Researcher: The target is a thiamine-binding protein from Nesterenkonia.

Target sequence: MLVAFSVAPATADTPEGSVSAAVAEAVRIVRASGLPHETTSMFTTLEGEWDEVFEVIRRATDAVTAVSSRVSLVIKADIRPGFTHQLTEKVTRLEQQLNRE

Starting antibody Fv: VH: QVQLVQSGAEVKKPGASVKVSCKASGYTFTTFPISWVRQAPGQGLEWMGWIDPYKSKTSYNQKLQGRVTMTTDTSTSTAYMELRSLRSDDTAVYYCARYLGIFNYGFAYWGQGTLVTVSS VL: DIVMTQSPDSLAVSLGERATINCKSSQSLFKEYKQKNYLTWYQQKPGQPPKLLIYWASTRASGVPDRFSGSGSGTDFTLTISSLQAEDVAVYYCQSSNKDSSTFGQGTKLEIK

Structure prediction before any mutation:
Amino acid sequence: MLVAFSVAPATADTPEGSVSAAVAEAVRIVRASGLPHETTSMFTTLEGEWDEVFEVIRRATDAVTAVSSRVSLVIKADIRPGFTHQLTEKVTRLEQQLNRE
Amino acid sequence: QVQLVQSGAEVKKPGASVKVSCKASGYTFTTFPISWVRQAPGQGLEWMGWIDPYKSKTSYNQKLQGRVTMTTDTSTSTAYMELRSLRSDDTAVYYCARYLGIFNYGFAYWGQGTLVTVSS
Amino acid sequence: DIVMTQSPDSLAVSLGERATINCKSSQSLFKEYKQKNYLTWYQQKPGQPPKLLIYWASTRASGVPDRFSGSGSGTDFTLTISSLQAEDVAVYYCQSSNKDSSTFGQGTKLEIK
Repeated sequence: MLVAFSVAPATADTPEGSVSAAVAEAVRIVRASGLPHETTSMFTTLEGEWDEVFEVIRRATDAVTAVSSRVSLVIKADIRPGFTHQLTEKVTRLEQQLNRE
Repeated sequence: QVQLVQSGAEVKKPGASVKVSCKASGYTFTTFPISWVRQAPGQGLEWMGWIDPYKSKTSYNQKLQGRVTMTTDTSTSTAYMELRSLRSDDTAVYYCARYLGIFNYGFAYWGQGTLVTVSS
Repeated sequence: DIVMTQSPDSLAVSLGERATINCKSSQSLFKEYKQKNYLTWYQQKPGQPPKLLIYWASTRASGVPDRFSGSGSGTDFTLTISSLQAEDVAVYYCQSSNKDSSTFGQGTKLEIK
């Protein structure tokens, strides 16, 4: 499955330094998962099996709940049984179209 | 630099218990699971189980289930393996090993090993 | 439970020659969603802990010389040392991994002929 998620504090009272540390921890968790992933300014996209993707999302969310009493989590999943490599193929096709060297 | 430093060698009598420690450094302890692997003299590697310090989840080799307990102390970045009701065939070098990633892709870093000798 | 079988149990190879070690699993180690085989190779020298050589069947770990390579997919895997050196004398283990467990092969002892 291909999943995009975003996790952020939903309160105004969380210290900015604590938010930066929590975001850094979430990025470390995504990188340590070994799942195909891409992080943009708004979302992190993962590809994997149901249990793996949601374990990564759960751990990343916990990093933010450690510093915020309220957290906003947005998840969008594209579930196509029997299909794989969707993240790599989409990025590779785009890179090939943009690269004329 | 990632390091796993284990407690020293132990000599035990049959029926006793042993608790081996594994102190981790150089990384965020709660990010990666730790596995325990033993090797009897002149023998191959036998996987014993793993512990994920993230919420203390465990899984044990079925052959050892009931005799082994794995724990962590996150305040000291230390993993523990306790083997109870020791037998002479539990004589082995016991290793702790850290996972390569969050999920089981193999063991990237190994402790120096702890010799446990069980003799009458 | 996955059973891992290595062949041969021991192997003697002349310096500079190719060494080949095989590993067979009782179940496919290929995970289609990642396009990876969950097969790992270790080197263990006497008196030392195992050292990670190759993971995902063919990816060399950091600091592992280019003469080491892994290949294969599904149930059949091969570790190749393209030009054997004296320091390559060791026991080599394959390992399968799944969600909750790991299994080692019985090991292959590599010696200089």

Modeller: All structures and outcomes here are computational predictions, not assay results.

Researcher: Numbering each chain sequentially, what does VH G101A/VL E32N do?

Modeller: VH G101, in CDR-H3, grazes target A32, while VL E32, in CDR-L1, grazes target T84 and H85. The mutant outperforms the start in silico and becomes the parent. The pose shifts, and VH F103 gains a backbone hydrogen bond with target S33, although VL K99 loses its salt bridge to target D51. Alanine may steady the loop, but either replacement could be responsible.

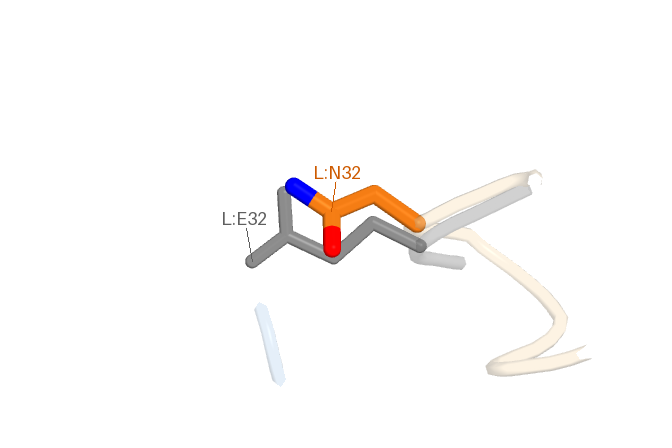
VL E32N, old binder overlaid on the new pose, with the old side chain gray and the new orange; target residues, blue elsewhere, are too distant to draw. These views use one predicted model apiece and draw its polar contacts as dashes; a bond that most other predictions lack is treated as absent in the text.

Researcher: What about VH T31F/A101G?

Modeller: The backbone of VH T31, in CDR-H1, hydrogen-bonds to target R59, and VH A101 brushes target A32, S33 and G34. This pair is predicted to weaken binding greatly. No reliable pose emerges, so added bulk and a looser loop are only possible explanations.

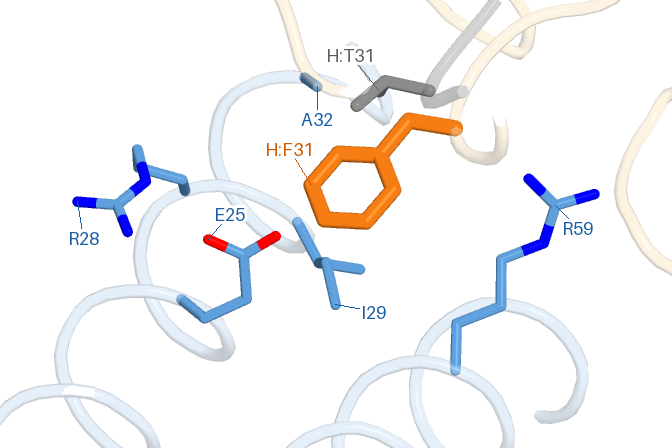
VH T31F with target R28, I29 and R59.

Researcher: And VH F103A/VL Q35W?

Modeller: VH F103 rests against target S33, L35, E52 and E55, and VL Q35 against target T84. The mutant is expected to be a much weaker binder, and its placement is uncertain. Removing a central ring plausibly leaves a cavity, though the tryptophan may also interfere.

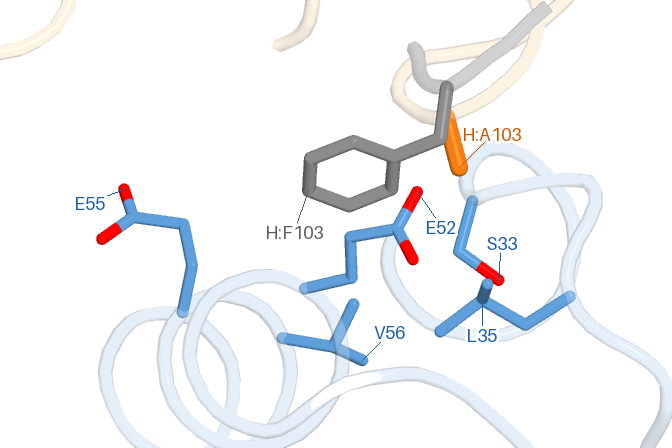
VH F103A with target S33, L35, E52 and E55.

Researcher: How does VH A101L/I102Y fare?

Modeller: Beside the lightly engaged VH A101, VH I102 lies against target A32 and S33, with a backbone hydrogen bond to the former. Predicted binding is essentially unchanged, so the parent stays. In a shifted pose, leucine meets target A32 and G34, while tyrosine keeps the backbone bond and hydrogen-bonds to target R59. Larger residues apparently fit without net benefit.

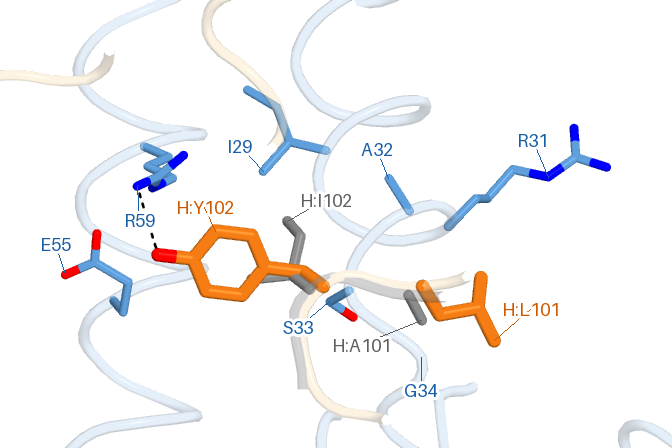
VH A101L/I102Y with target A32, S33, G34 and R59.

Researcher: What happens with VH K55Y/VL Y33T?

Modeller: VH K55, in CDR-H2, sits near the similarly positive target R58, and VL Y33 leans on target E49. These replacements are predicted to strengthen binding, and both carry forward. The pose moves: the new tyrosine lies against target E55 and R58 and hydrogen-bonds to the glutamate, while threonine hydrogen-bonds to target E49. Relief of charge repulsion may help, as may VL K34 settling against target E49 and E52.

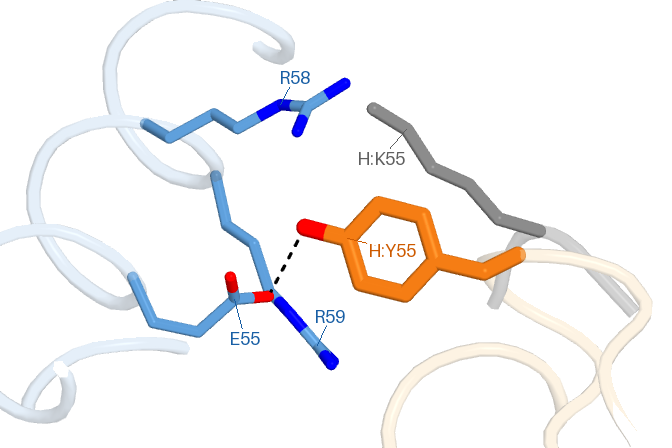
VH K55Y with target E55, R58 and R59.

Researcher: What of VH Y54L/VL W56L?

Modeller: VH Y54 rests on target R59 and hydrogen-bonds to target D62; VL W56, in CDR-L2, has no consistent target contact. The mutant underperforms badly in silico, without a dependable pose. Leucine cannot supply that hydrogen bond, though losing the tryptophan could also disturb neighbouring loops.

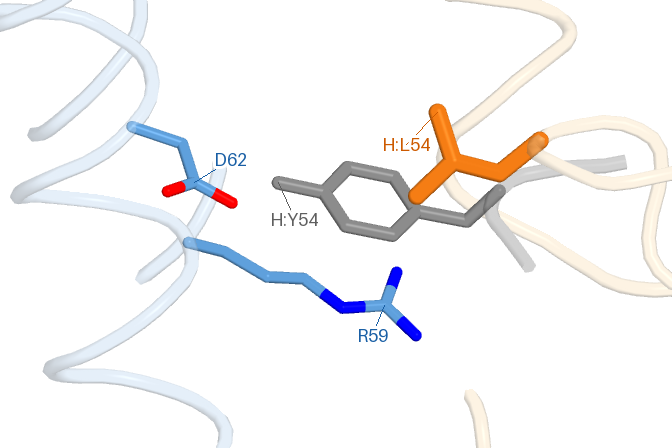
VH Y54L, overlaid on the parent's pose, with target R59 and D62.

Researcher: Suppose we take VH I102S/VL Y38W?

Modeller: VH I102 covers target A32 and S33, whereas VL Y38 only skims target E52. Together these are predicted to impair binding severely, and no trustworthy pose results. Serine may offer too little nonpolar surface, or tryptophan may crowd the interface.

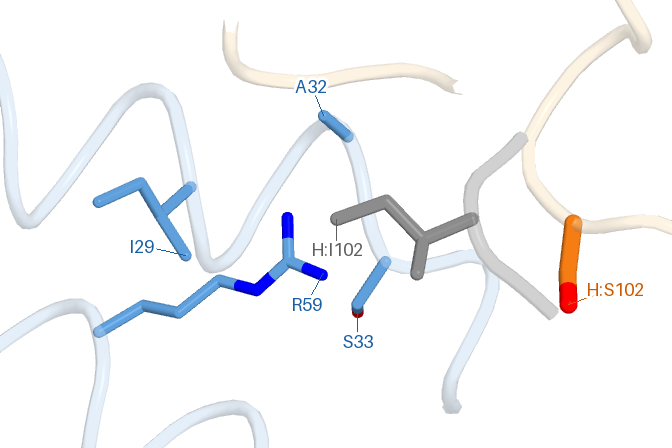
VH I102S, overlaid on the parent's pose, with target A32, S33 and R59.

Researcher: And VH T31F/A101L?

Modeller: VH T31 has its backbone bond to target R59, and VH A101 lightly meets target A32 through G34. A far weaker binder is expected. Phenylalanine keeps the bond and spreads over target E25, R28 and I29, while leucine reaches target G34, so the contacts don't explain the drop. Phenylalanine is the likelier culprit, since this leucine was tolerated in an earlier combination.

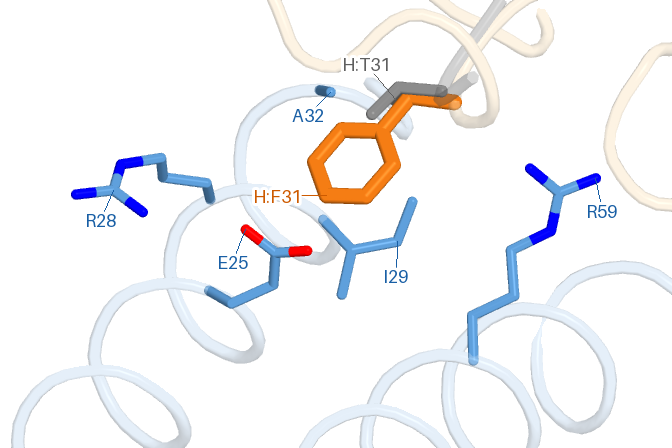
VH T31F with target E25, R28, I29 and R59.

Researcher: What does VH T31Q/Y54A give?

Modeller: Both original residues engage target R59, and VH Y54 also bonds to target D62. In silico, the mutant underperforms by a wide margin and cannot be placed confidently. Alanine removes both ring and hydroxyl, a plausible cause, although glutamine may contribute.

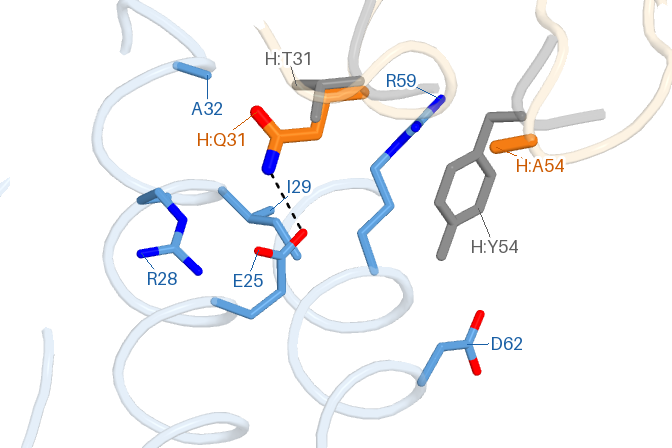
VH T31Q/Y54A with target R28, R59 and D62.

Researcher: How about VH Y55W/G106A?

Modeller: VH Y55 lies against target E55 and R58, hydrogen-bonding to the glutamate; VH G106 makes no lasting target contact. The pair is predicted to improve binding, giving a new parent. Tryptophan keeps the tyrosine's contacts, alanine stays off the target, and VH T28 and T31 now engage target R28, the latter through a hydrogen bond. A broader ring or a stiffer CDR-H3 could account for the gain.

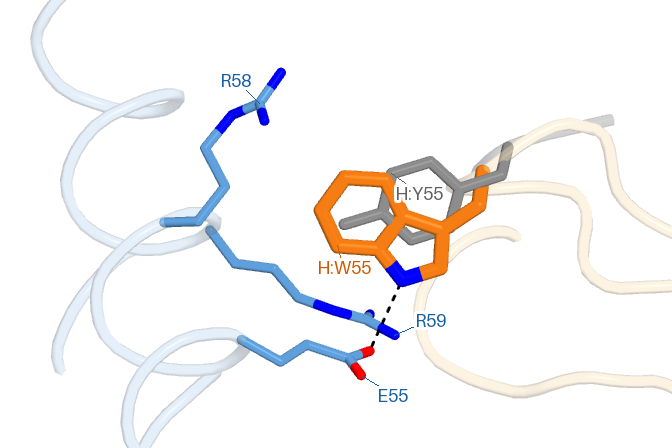
VH Y55W with target E55, R58 and R59.

Researcher: What is the effect of VH Y54H/VL K34L?

Modeller: VH Y54 bridges target R59 and D62, while VL K34 lies against target E49 and E52, forming a salt bridge with the latter. Binding is predicted to weaken sharply. Histidine still touches both partners and keeps the hydrogen bond, but leucine contacts only target P36. Losing a positive charge beside this acidic patch probably matters, though histidine is not cleared.

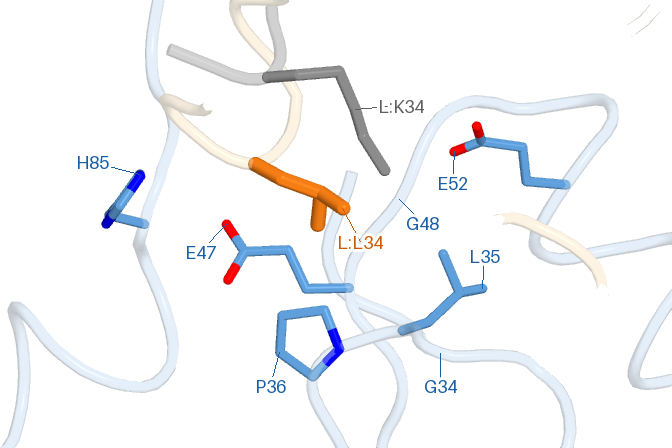
VL K34L with target L35, P36 and E52.

Researcher: And VH T31Q/VL Q35Y?

Modeller: VH T31 now bonds to target R28 as well as R59, and VL Q35 sits against target T84 and H85. This mutant is expected to be a weaker binder. The new glutamine reaches target I29 and adds a bond to R59, but gives up R28; tyrosine retains only target T84. The lost contacts may outweigh the new ones.

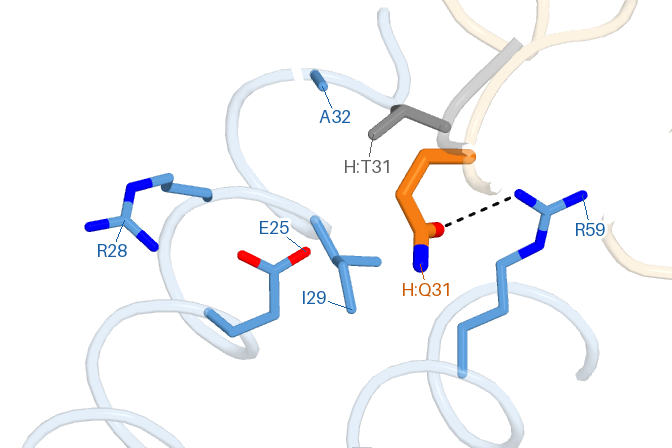
VH T31Q with target R28, I29 and R59.

Researcher: Where does VH Y54W/I102V land?

Modeller: VH Y54 supplies the hydrogen bond to target D62, and VH I102 covers target A32 and S33. The mutant heavily underperforms the parent in silico. Tryptophan touches target I29, R59 and D62 without that bond, while valine keeps its backbone bond but loses packing against target A32. CDR-H1 also lets go of target R28. Either replacement could spoil the fit.

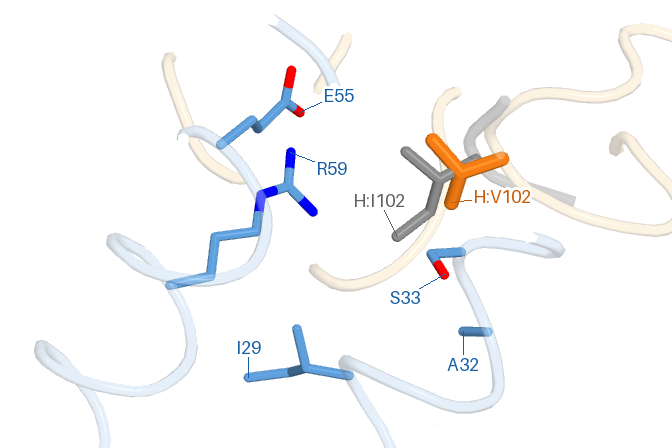
VH I102V with target A32, S33 and R59.

Researcher: What about the reversions VH W55Y/A101G?

Modeller: VH W55 engages target E55 and R58, and VH A101 brushes target A32 through G34. Reverting both is predicted to impair binding substantially. Tyrosine preserves the local contacts, but the target R28 contacts disappear, as does the backbone bond between VH F103 and target S33. That bond first appeared alongside VH A101, suggesting that alanine helps shape the loop.

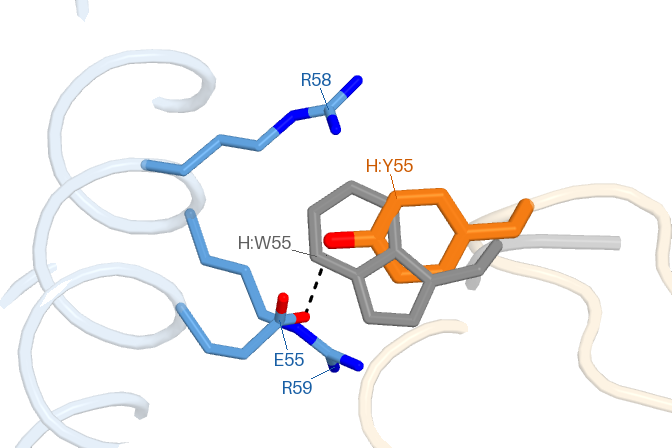
VH W55Y with target E55, R58 and R59.

Researcher: How does VH F103L/VL T33D compare?

Modeller: VH F103 spans target S33, L35, E52 and E55; VL T33 hydrogen-bonds to target E49 and, through backbone, to T84. The expectation is a much weaker binder. Leucine keeps the backbone bond to target S33 but rests only on L35 and E52, and aspartate hardly reaches target E49. Reduced coverage and repulsion between acids could both contribute.

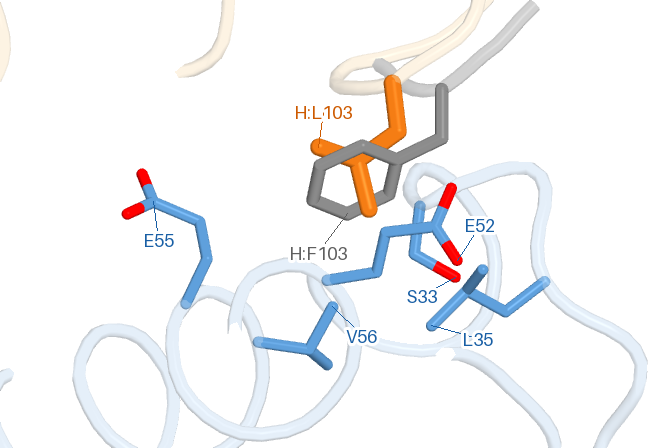
VH F103L with target S33, L35, E52 and E55.

Researcher: And VH F32L/VL Y38F?

Modeller: VH F32 sits against target A32, and VL Y38 skims target E52. The pair is predicted to weaken binding. Leucine only grazes target A32, the new phenylalanine has no stable contact, and CDR-H1 again loses target R28. The VH ring may help position its loop, but the missing VL hydroxyl could matter too.

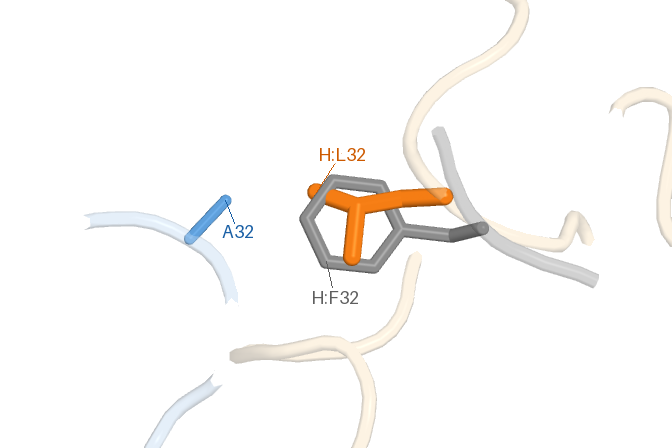
VH F32L with target A32.

Researcher: Which design is best overall?

Modeller: The one carrying VH K55W/G101A/G106A and VL E32N/Y33T. It far outperforms the start in silico, with a confidently modelled interface.

Final sequence: VH: QVQLVQSGAEVKKPGASVKVSCKASGYTFTTFPISWVRQAPGQGLEWMGWIDPYWSKTSYNQKLQGRVTMTTDTSTSTAYMELRSLRSDDTAVYYCARYLAIFNYAFAYWGQGTLVTVSS VL: DIVMTQSPDSLAVSLGERATINCKSSQSLFKNTKQKNYLTWYQQKPGQPPKLLIYWASTRASGVPDRFSGSGSGTDFTLTISSLQAEDVAVYYCQSSNKDSSTFGQGTKLEIK

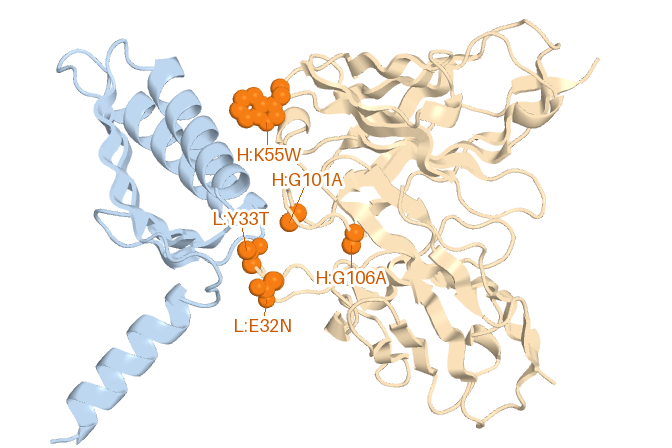
The final complex, target pale blue and binder pale orange, with side chains that differ from the start as orange spheres.

Researcher: What does this target want from a binder?

Modeller: Because the replacements come in pairs, individual preferences remain inferences. Centrally, the predictions favor a sizeable side chain such as VH I102 and an aromatic ring at VH F103. Their backbones bond to target A32 and S33, and the ring extends over target L35, E52 and E55. Alanines at VH positions 101 and 106 may support that loop.

On the target helix bearing E55, R58, R59 and D62, they favor aromatics that can donate hydrogen bonds, VH Y54 and W55. Nearby, small, polar VH T31 suits target R28, and aromatic VH F32 suits target A32. The acidic target residues E49, E52 and D51 pair with VL T33, K34 and K99 respectively, while VL Q35 meets target T84 and H85.

The predictions argue against shrinking VH positions 32, 102 or 103, enlarging VH T31, replacing VH Y54, or restoring glycine at VH position 101. They also disfavor lysine beside target R58, an acid beside target E49, and removing the positive charge that faces target E52.